# Side-chain changes in a nanobody against a Crp/Fnr family regulator

Target, a Crp/Fnr family transcriptional regulator from Aquabacterium sp.: MSHAAPQTLAAKAILHEPGEQGQVWRLMDGALRLDEVDASGDRRFAGLLLPGDLVGGEMLTLGVYAMRAQALVPVRLLPVQSTQGAPVSPEAALQSFVRMQQRTAALMSMRSGTAEERVSRLILLLAGHDDDRVVLPILKDMADITDLAMESVSRVMSKLKQAGALIERGRRHLFALRRSQLLASPSQFALMGS

Starting nanobody: QVQLQESGGGLVQAGGSLRLSCAASGNIFSNYLMGWYRQAPGKEREFVAGIFSNGLPLYADSVKGRFTISRDNAKNTVYLQMNSLKPEDTAVYYCAVFQFPGFLFLFAKPYWGQGTQVTVSS

Co-folded model of the target and the binder:
């Protein structure tokens, strides 16, 4: 009955935990992190969701959430009609595979190379097609995604601000973005899905 | 590939206990969720409890605190201890194994047992 309401979440809000049941969503704006939870309750960064991605898709197969989903920045979600008991179409499965392959490649690139390269790639990925601005997660989240110490992320962020590549606008981690100052190689555009 | 054999169902009075067993044979490896689903007459099959390959147990809200899932890796066997049973727990209980690469749950390949009846009389 009441399955179809759009939803927004603030940064750091938890959308779901492993073992819960609920909606499948399409991420329309923002970014979410996925965390694996082990038997001791310890959490490990396990994935990144970006606009266009399916959120809570394990409900379609397992009937239960398998991971923790938490907003990195404010998000907007649209519900996806439940397909419990219905098979996933081959086209939907293929699209999901392609998107996950793209996410895997992006995450691999953000965990290799210098701290400056990793942080710059993450900023470009989060900005997507927006040439002028980006909302960034807190430093700890950026460190988890890039597999860097928080101090290293902090130093890179300071350098980018000093160079004018990022200009803080003072609200909710919004930055004006100058892409030319961030671009280290043409391969970064391929990972952004252009 | 993977074959599942359930046992332990039966008739029990409300407030009683049952223990279900599921033995798996065949090749079970890498990432998986192994556990129990149930289907009452006229209802859709629903998740009850499961355990991930990393050892994390999961429970549906309706059974938390009453049911306990455990695994004997040496025997490839999963157990469901069901305490404080209610008439609403009456269903056919199916053992299942979902195998998947990485965290690609949409590509999970399920294997199902034949089911075992649990009936809780009021």
């Amino acid at each position: 009955m009441s399955h179809a309401a759009p939803q927004t979440l603030a940064a750091k809000a938890i959308l779901h935990e492993p073992g819960e049941q609920g909606q499948v969503w399409r991420l329309m704006d923002g970014a979410l992190r996925l965390d694996e939870v082990d038997a001791s309750g310890d959490r490990r960064f396990a994935g990144l969701l970006l606009p266009g991605d399916l959120v809570g898709g394990e409900m379609l197969t397992l009937g239960v959430y398998a991971m923790r989903a938490q907003a990195l920045v404010p998000v907007r979600l649209l519900p996806v009609q439940s397909t419990q008991g219905a098979p996933v179409s081959p086209e939907a499965a293929l699209q999901s595979f392609v998107r996950m392959q793209q996410r895997t490649a992006a995450l691999m690139s953000m965990r290799s190379g210098t701290a400056e390269e990793r942080v710059s790639r993450l900023i470009l990925l989060l900005a997507g097609h927006d040439d002028d601005r980006v909302v960034l997660p807190i430093l700890k989240d950026m460190a988890d995604i890039t597999d860097l110490a928080m101090e290293s992320v902090s130093r890179v962020m300071s350098k980018l601000k000093q160079a004018g590549a990022l200009i803080e606008r003072g609200r909710r981690h919004l930055f004006a973005l100058r892409r030319s100052q961030l671009l280290a190689s043409p391969s970064q555009f391929a990972l952004m899905g252009s | 590939q993977v074959q599942l054999q359930e046992s332990g169902g039966g008739l029990v009075q409300a407030g009683g206990s049952l223990r279900l067993s599921c033995a798996a044979s065949g090749n079970i490896f890498s990432n998986y969720l192994m556990g129990w689903y149930r289907q009452a007459p006229g209802k859709e099959r629903e998740f009850v409890a499961g355990i991930f390959s990393n050892g994390l147990p999961l429970y549906a809200d309706s059974v938390k605190g009453r049911f306990t899932i455990s695994r004997d890796n040496a025997k490839n066997t999963v157990y469901l201890q069901m305490n404080s049973l209610k008439p609403e727990d009456t269903a056919v209980y199916y053992c299942a194994v979902f195998q998947f690469p990485g965290f690609l749950f949409l590509f999970a390949k399920p294997y199902w047992g034949q089911g075992t009846q649990v009936t809780v009389s009021s």

The site combines helical target residues (including Leu60 to Leu62, Phe97 and Met100), strand residues (Glu36 to Asp38, Ala46) and loops (Pro18, Gly19, Val64 to Met67). The binder's CDR3 lies mainly against the helices, and its CDR2 against the strands and loops. Numbering is sequential along each chain, not by an antibody scheme.

All structures and outcomes are computed rather than measured, and real binding may differ. Each design is compared with the working design, the best up to that point.

## 1. L33P and G55P

Binder Leu33 in CDR1 packs against target Leu62, and binder Gly55 in CDR2 grazes target Ala39. With both changed to proline, the predicted interaction suffers greatly, and the starting design stays. No reliable pose emerges. Proline restricts the backbone and could distort either loop.

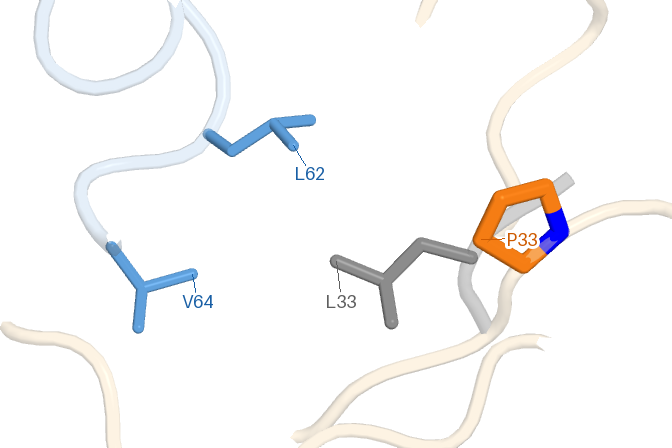
L33P near target Leu62 and Val64, with the variant laid onto the earlier pose (old side chain gray, new orange, target residues blue). Here and below, any dashes link polar atoms that lie close in one sampled model; some don't hold up in repeat predictions, and the text doesn't count them.

## 2. L58H and F107Y

Binder Leu58 in CDR2 rests on target Pro18 and Gly19, and binder Phe107 in CDR3 on target Ala93 and Phe97. The pair is predicted to be strongly affinity-reducing and is dropped. The binder cannot be placed with confidence. Both changes bring polar groups to nonpolar contacts, so either could be responsible.

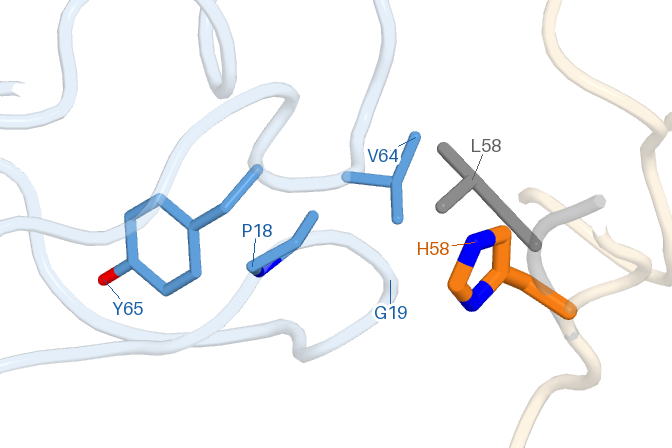
L58H with target Pro18, Gly19, Val64 and Tyr65.

## 3. L104F and L106I

In CDR3, binder Leu104 contacts target Met100, and binder Leu106 contacts target Leu60. The model expects binding to rise, and both changes enter the working design. Binder Phe104 stays on Met100, while Ile106 lightly brushes target Leu54, Gly57, Leu60, Thr61, Ser96 and Met100. An aromatic ring may suit methionine, or isoleucine's branching may fit this hollow better; this design cannot separate the two.

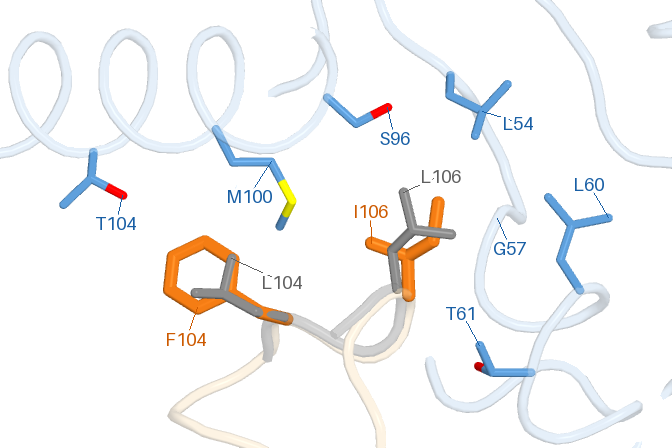
L104F and L106I among target Leu54, Leu60, Thr61, Ser96 and Met100.

## 4. F104E and A108Y

Binder Phe104 lies on target Met100, and binder Ala108 in CDR3 barely reaches target Thr61 and Leu62. The variant is predicted to perform far worse than the working design and is discarded. Its pose is uncertain. Glutamate would put a charge against methionine, and tyrosine may be too large for alanine's place.

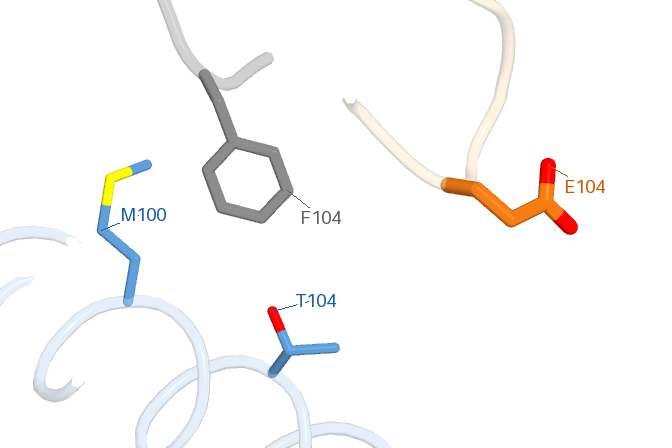
F104E near target Met100 and Thr104, with the variant laid onto the earlier pose.

## 5. S53G and I106F

Binder Ser53 in CDR2 has no lasting target contact, and binder Ile106 skims the hollow around target Leu60. Predicted binding drops, so neither change is kept. Gly53 also makes no steady contact. Phe106 packs against target Leu60, Val88 and Ala93, and binder Asn54 gains target Asp38. Added contact evidently need not help: the ring may fit poorly, or glycine may loosen CDR2.

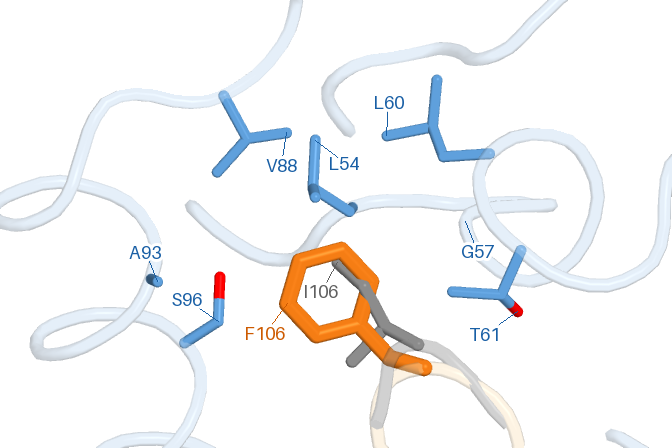
I106F with target Leu60, Val88, Ala93 and their neighbours.

## 6. F29S and F100Y

Neither binder Phe29 in CDR1 nor binder Phe100 in CDR3 touches the target consistently. The modelled interaction benefits, and both changes are carried forward. The new residues also lack steady contacts, but binder Ile106 now packs against target Met100. An indirect effect on loop shape is possible, though the contacts do not show how.

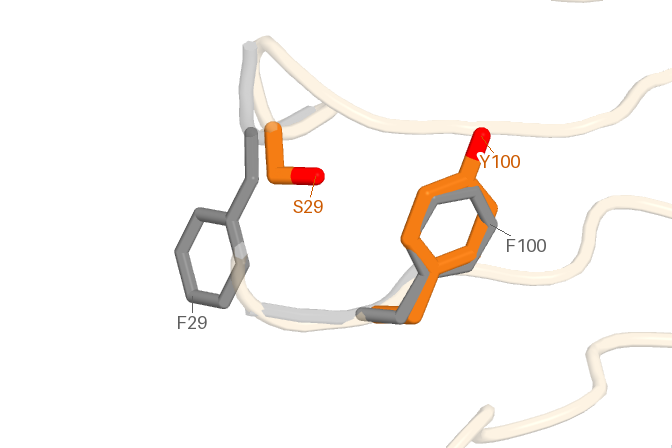
F29S and F100Y, with no target residue close enough to draw.

## 7. G55F and F98L

Binder Gly55 sits at the edge of target Ala39, and binder Phe98 in CDR3 packs against target Leu62. The computed effect is a large loss of affinity, and the working design stands. Leu98 still meets Leu62, while Phe55 finds no steady partner. Binder Leu56, Phe103 and Ile106 lose target Val37, Glu36 and Met100, respectively. Losses in both loops suggest a less snug fit, attributable to either change.

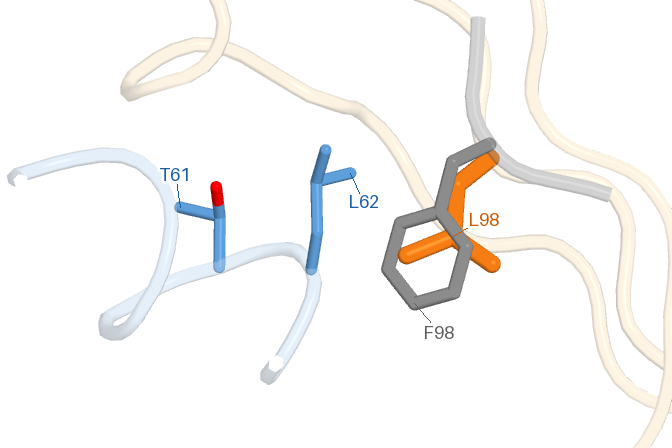
F98L beside target Thr61 and Leu62.

## 8. F104L

Binder Phe104, on target Met100, reverts to leucine. The model expects binding to hold about level, and phenylalanine is retained. Leu104 makes the same contact, so a sizeable hydrophobic side chain appears sufficient. This points to L106I as the likelier source of the gain in design 3.

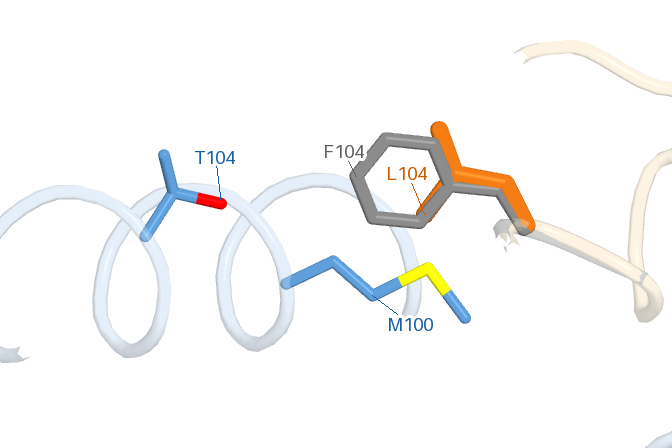
F104L with target Met100 and Thr104.

## 9. F107P

In the working design, binder Phe107 packs against the helical target residues Phe97 and Met100. The proline variant is predicted to perform far worse and is set aside. No dependable pose is found. Proline removes the aromatic ring and constrains the CDR3 backbone, and either effect could undo the packing.

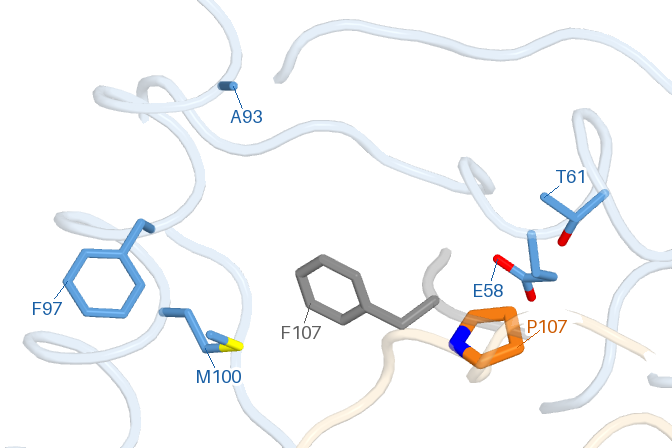
F107P with target Glu58, Thr61, Ala93, Phe97 and Met100.

## 10. L56E and F105L

Binder Leu56 in CDR2 covers target Pro18 and Val37 to Ala39. Binder Phe105 in CDR3 contacts target Glu58, Leu62, Ala66 and Met67, and its backbone hydrogen-bonds to target Thr61. Predicted binding falls sharply, and the pair is not adopted. The model settles on no trustworthy pose. Glutamate may be repelled by target Asp38, and leucine may underfill the ring's space.

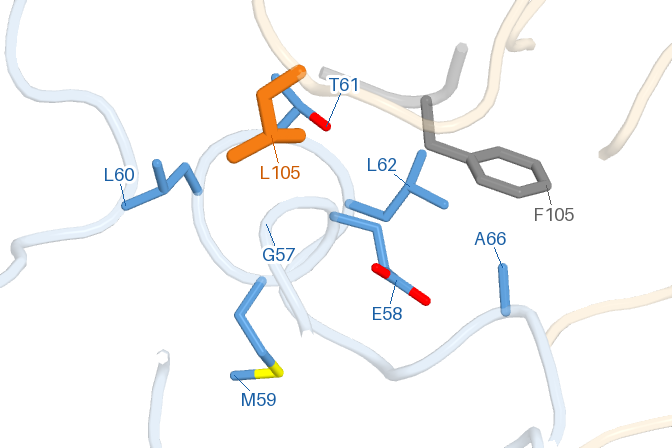
F105L near target Glu58, Thr61, Leu62 and Ala66, with the variant laid onto the earlier pose.

## 11. L58N and F104V

Binder Leu58 lies over target Pro18 and Gly19, and binder Phe104 over target Met100. The interaction is expected to suffer badly, leaving the working design unchanged. The binder again lacks a confident placement. Asparagine, like histidine earlier, may be too polar for position 58, while valine may be too short to cover Met100.

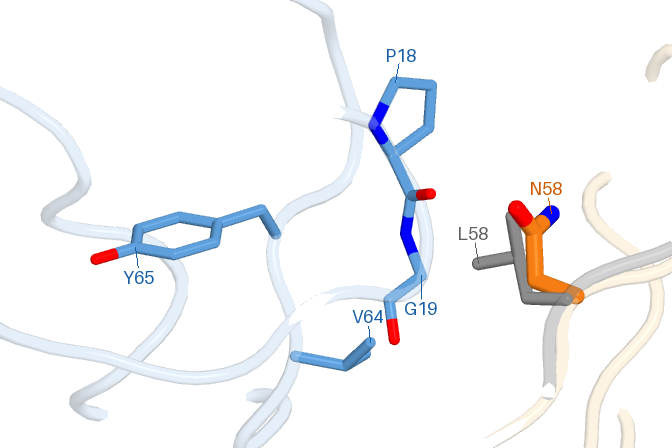
L58N with target Pro18, Gly19, Val64 and Tyr65.

## 12. F52L

Binder Phe52 in CDR2 packs against Ala66 in a target loop. F52L is predicted to be affinity-enhancing and joins the working design. Leu52 keeps that contact, and binder Phe98 and Ala108 now pack against target Thr61, although binder Asn54 loses its hydrogen bond to target Glu36. The smaller side chain may let CDR3 settle closer to the helix.

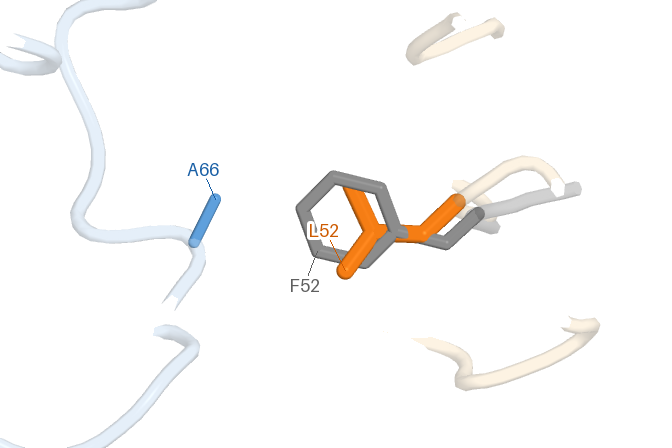
F52L beside target Ala66.

## 13. L58F

Binder Leu58, still on target Pro18 and Gly19, becomes phenylalanine. The model expects binding to fall steeply, so leucine stays. Phe58 keeps those partners and adds target Val64, but binder Leu52 loses target Ala66. The ring may prop CDR2 away from the surface. Alongside the polar variants, this suggests that the position needs leucine's size as well as its hydrophobicity.

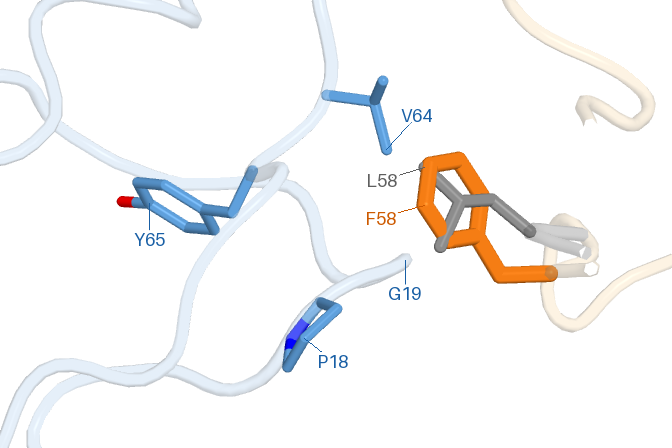
L58F with target Pro18, Gly19, Val64 and Tyr65.

## 14. A108D

Binder Ala108 now packs against target Thr61. The aspartate variant is predicted to perform worse than the working design and is not kept. Asp108 has no steady contact, and the pose shifts. Binder Phe98 loses target Thr61 and binder Phe103 loses target Glu36 and Met67, while binder Asn54 gains target Asp38. A larger, charged side chain probably fits poorly against the helix.

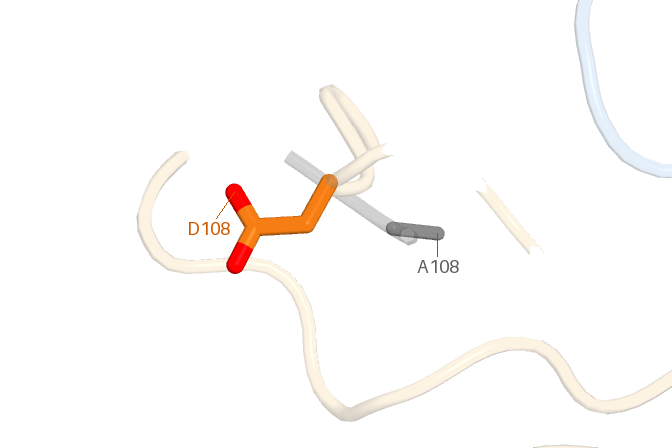
A108D, with the old binder laid onto the new pose and no target residue close enough to draw.

## 15. F104V and A108Y

Binder Phe104 contacts target Met100, and binder Ala108 contacts target Thr61. Modelled binding drops, and both changes are discarded. Val104 only grazes Met100, Tyr108 has no stable partner, and the pose moves. Binder Phe103 loses target Glu36 and Met67, and binder Phe105 loses target Glu58. Binder Tyr32 and Ile106 gain target Ala66 and Ala93, respectively. The resemblance to A108D suggests crowding at position 108, though the shorter valine may contribute.

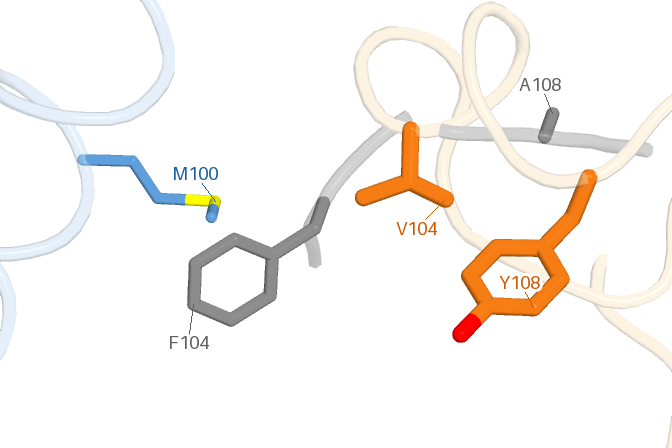
F104V and A108Y with target Met100, the old binder laid onto the new pose.

## The resulting design

Design 12 is the best overall, carrying F29S, F52L, F100Y, L104F and L106I. It is predicted to bind far better than the starting nanobody, with a confidently modelled interface.

Final sequence: QVQLQESGGGLVQAGGSLRLSCAASGNISSNYLMGWYRQAPGKEREFVAGILSNGLPLYADSVKGRFTISRDNAKNTVYLQMNSLKPEDTAVYYCAVFQYPGFFFIFAKPYWGQGTQVTVSS

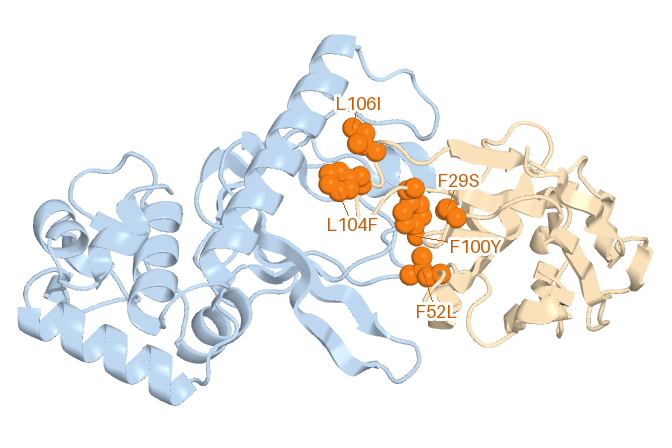
The whole final complex, with the target pale blue, the binder pale orange and side chains that differ from the start as orange spheres.

## What the predictions favor

The predictions favor a closely fitted hydrophobic surface. Binder Leu33, Phe98, Phe105 and framework Tyr37 surround target Leu62, with hydrogen bonds from Tyr37 to that residue's backbone and from the Phe105 backbone to target Thr61. Binder Phe103 covers target Glu36, Ala46 and Met67, and framework Phe47 meets target Val64. These roles rest on modelled contacts, since none of these residues was changed alone.

Around target Met100, the preferred binder residues are phenylalanine or leucine at 104, isoleucine at 106 and phenylalanine at 107. Binder position 108 does best as a small alanine against target Thr61. In CDR2, leucine is preferred to phenylalanine at 52 and 58, and Leu56 covers the target strand while Asn54 hydrogen-bonds to the backbone of target Val37.

The predictions disfavor proline at binder 107, aspartate at 108 and extra bulk at 58, even where that bulk adds contact. Paired changes also caution, less directly, against other loop prolines, replacing Gly55, and polar or charged side chains at binder 56, 58 and 104.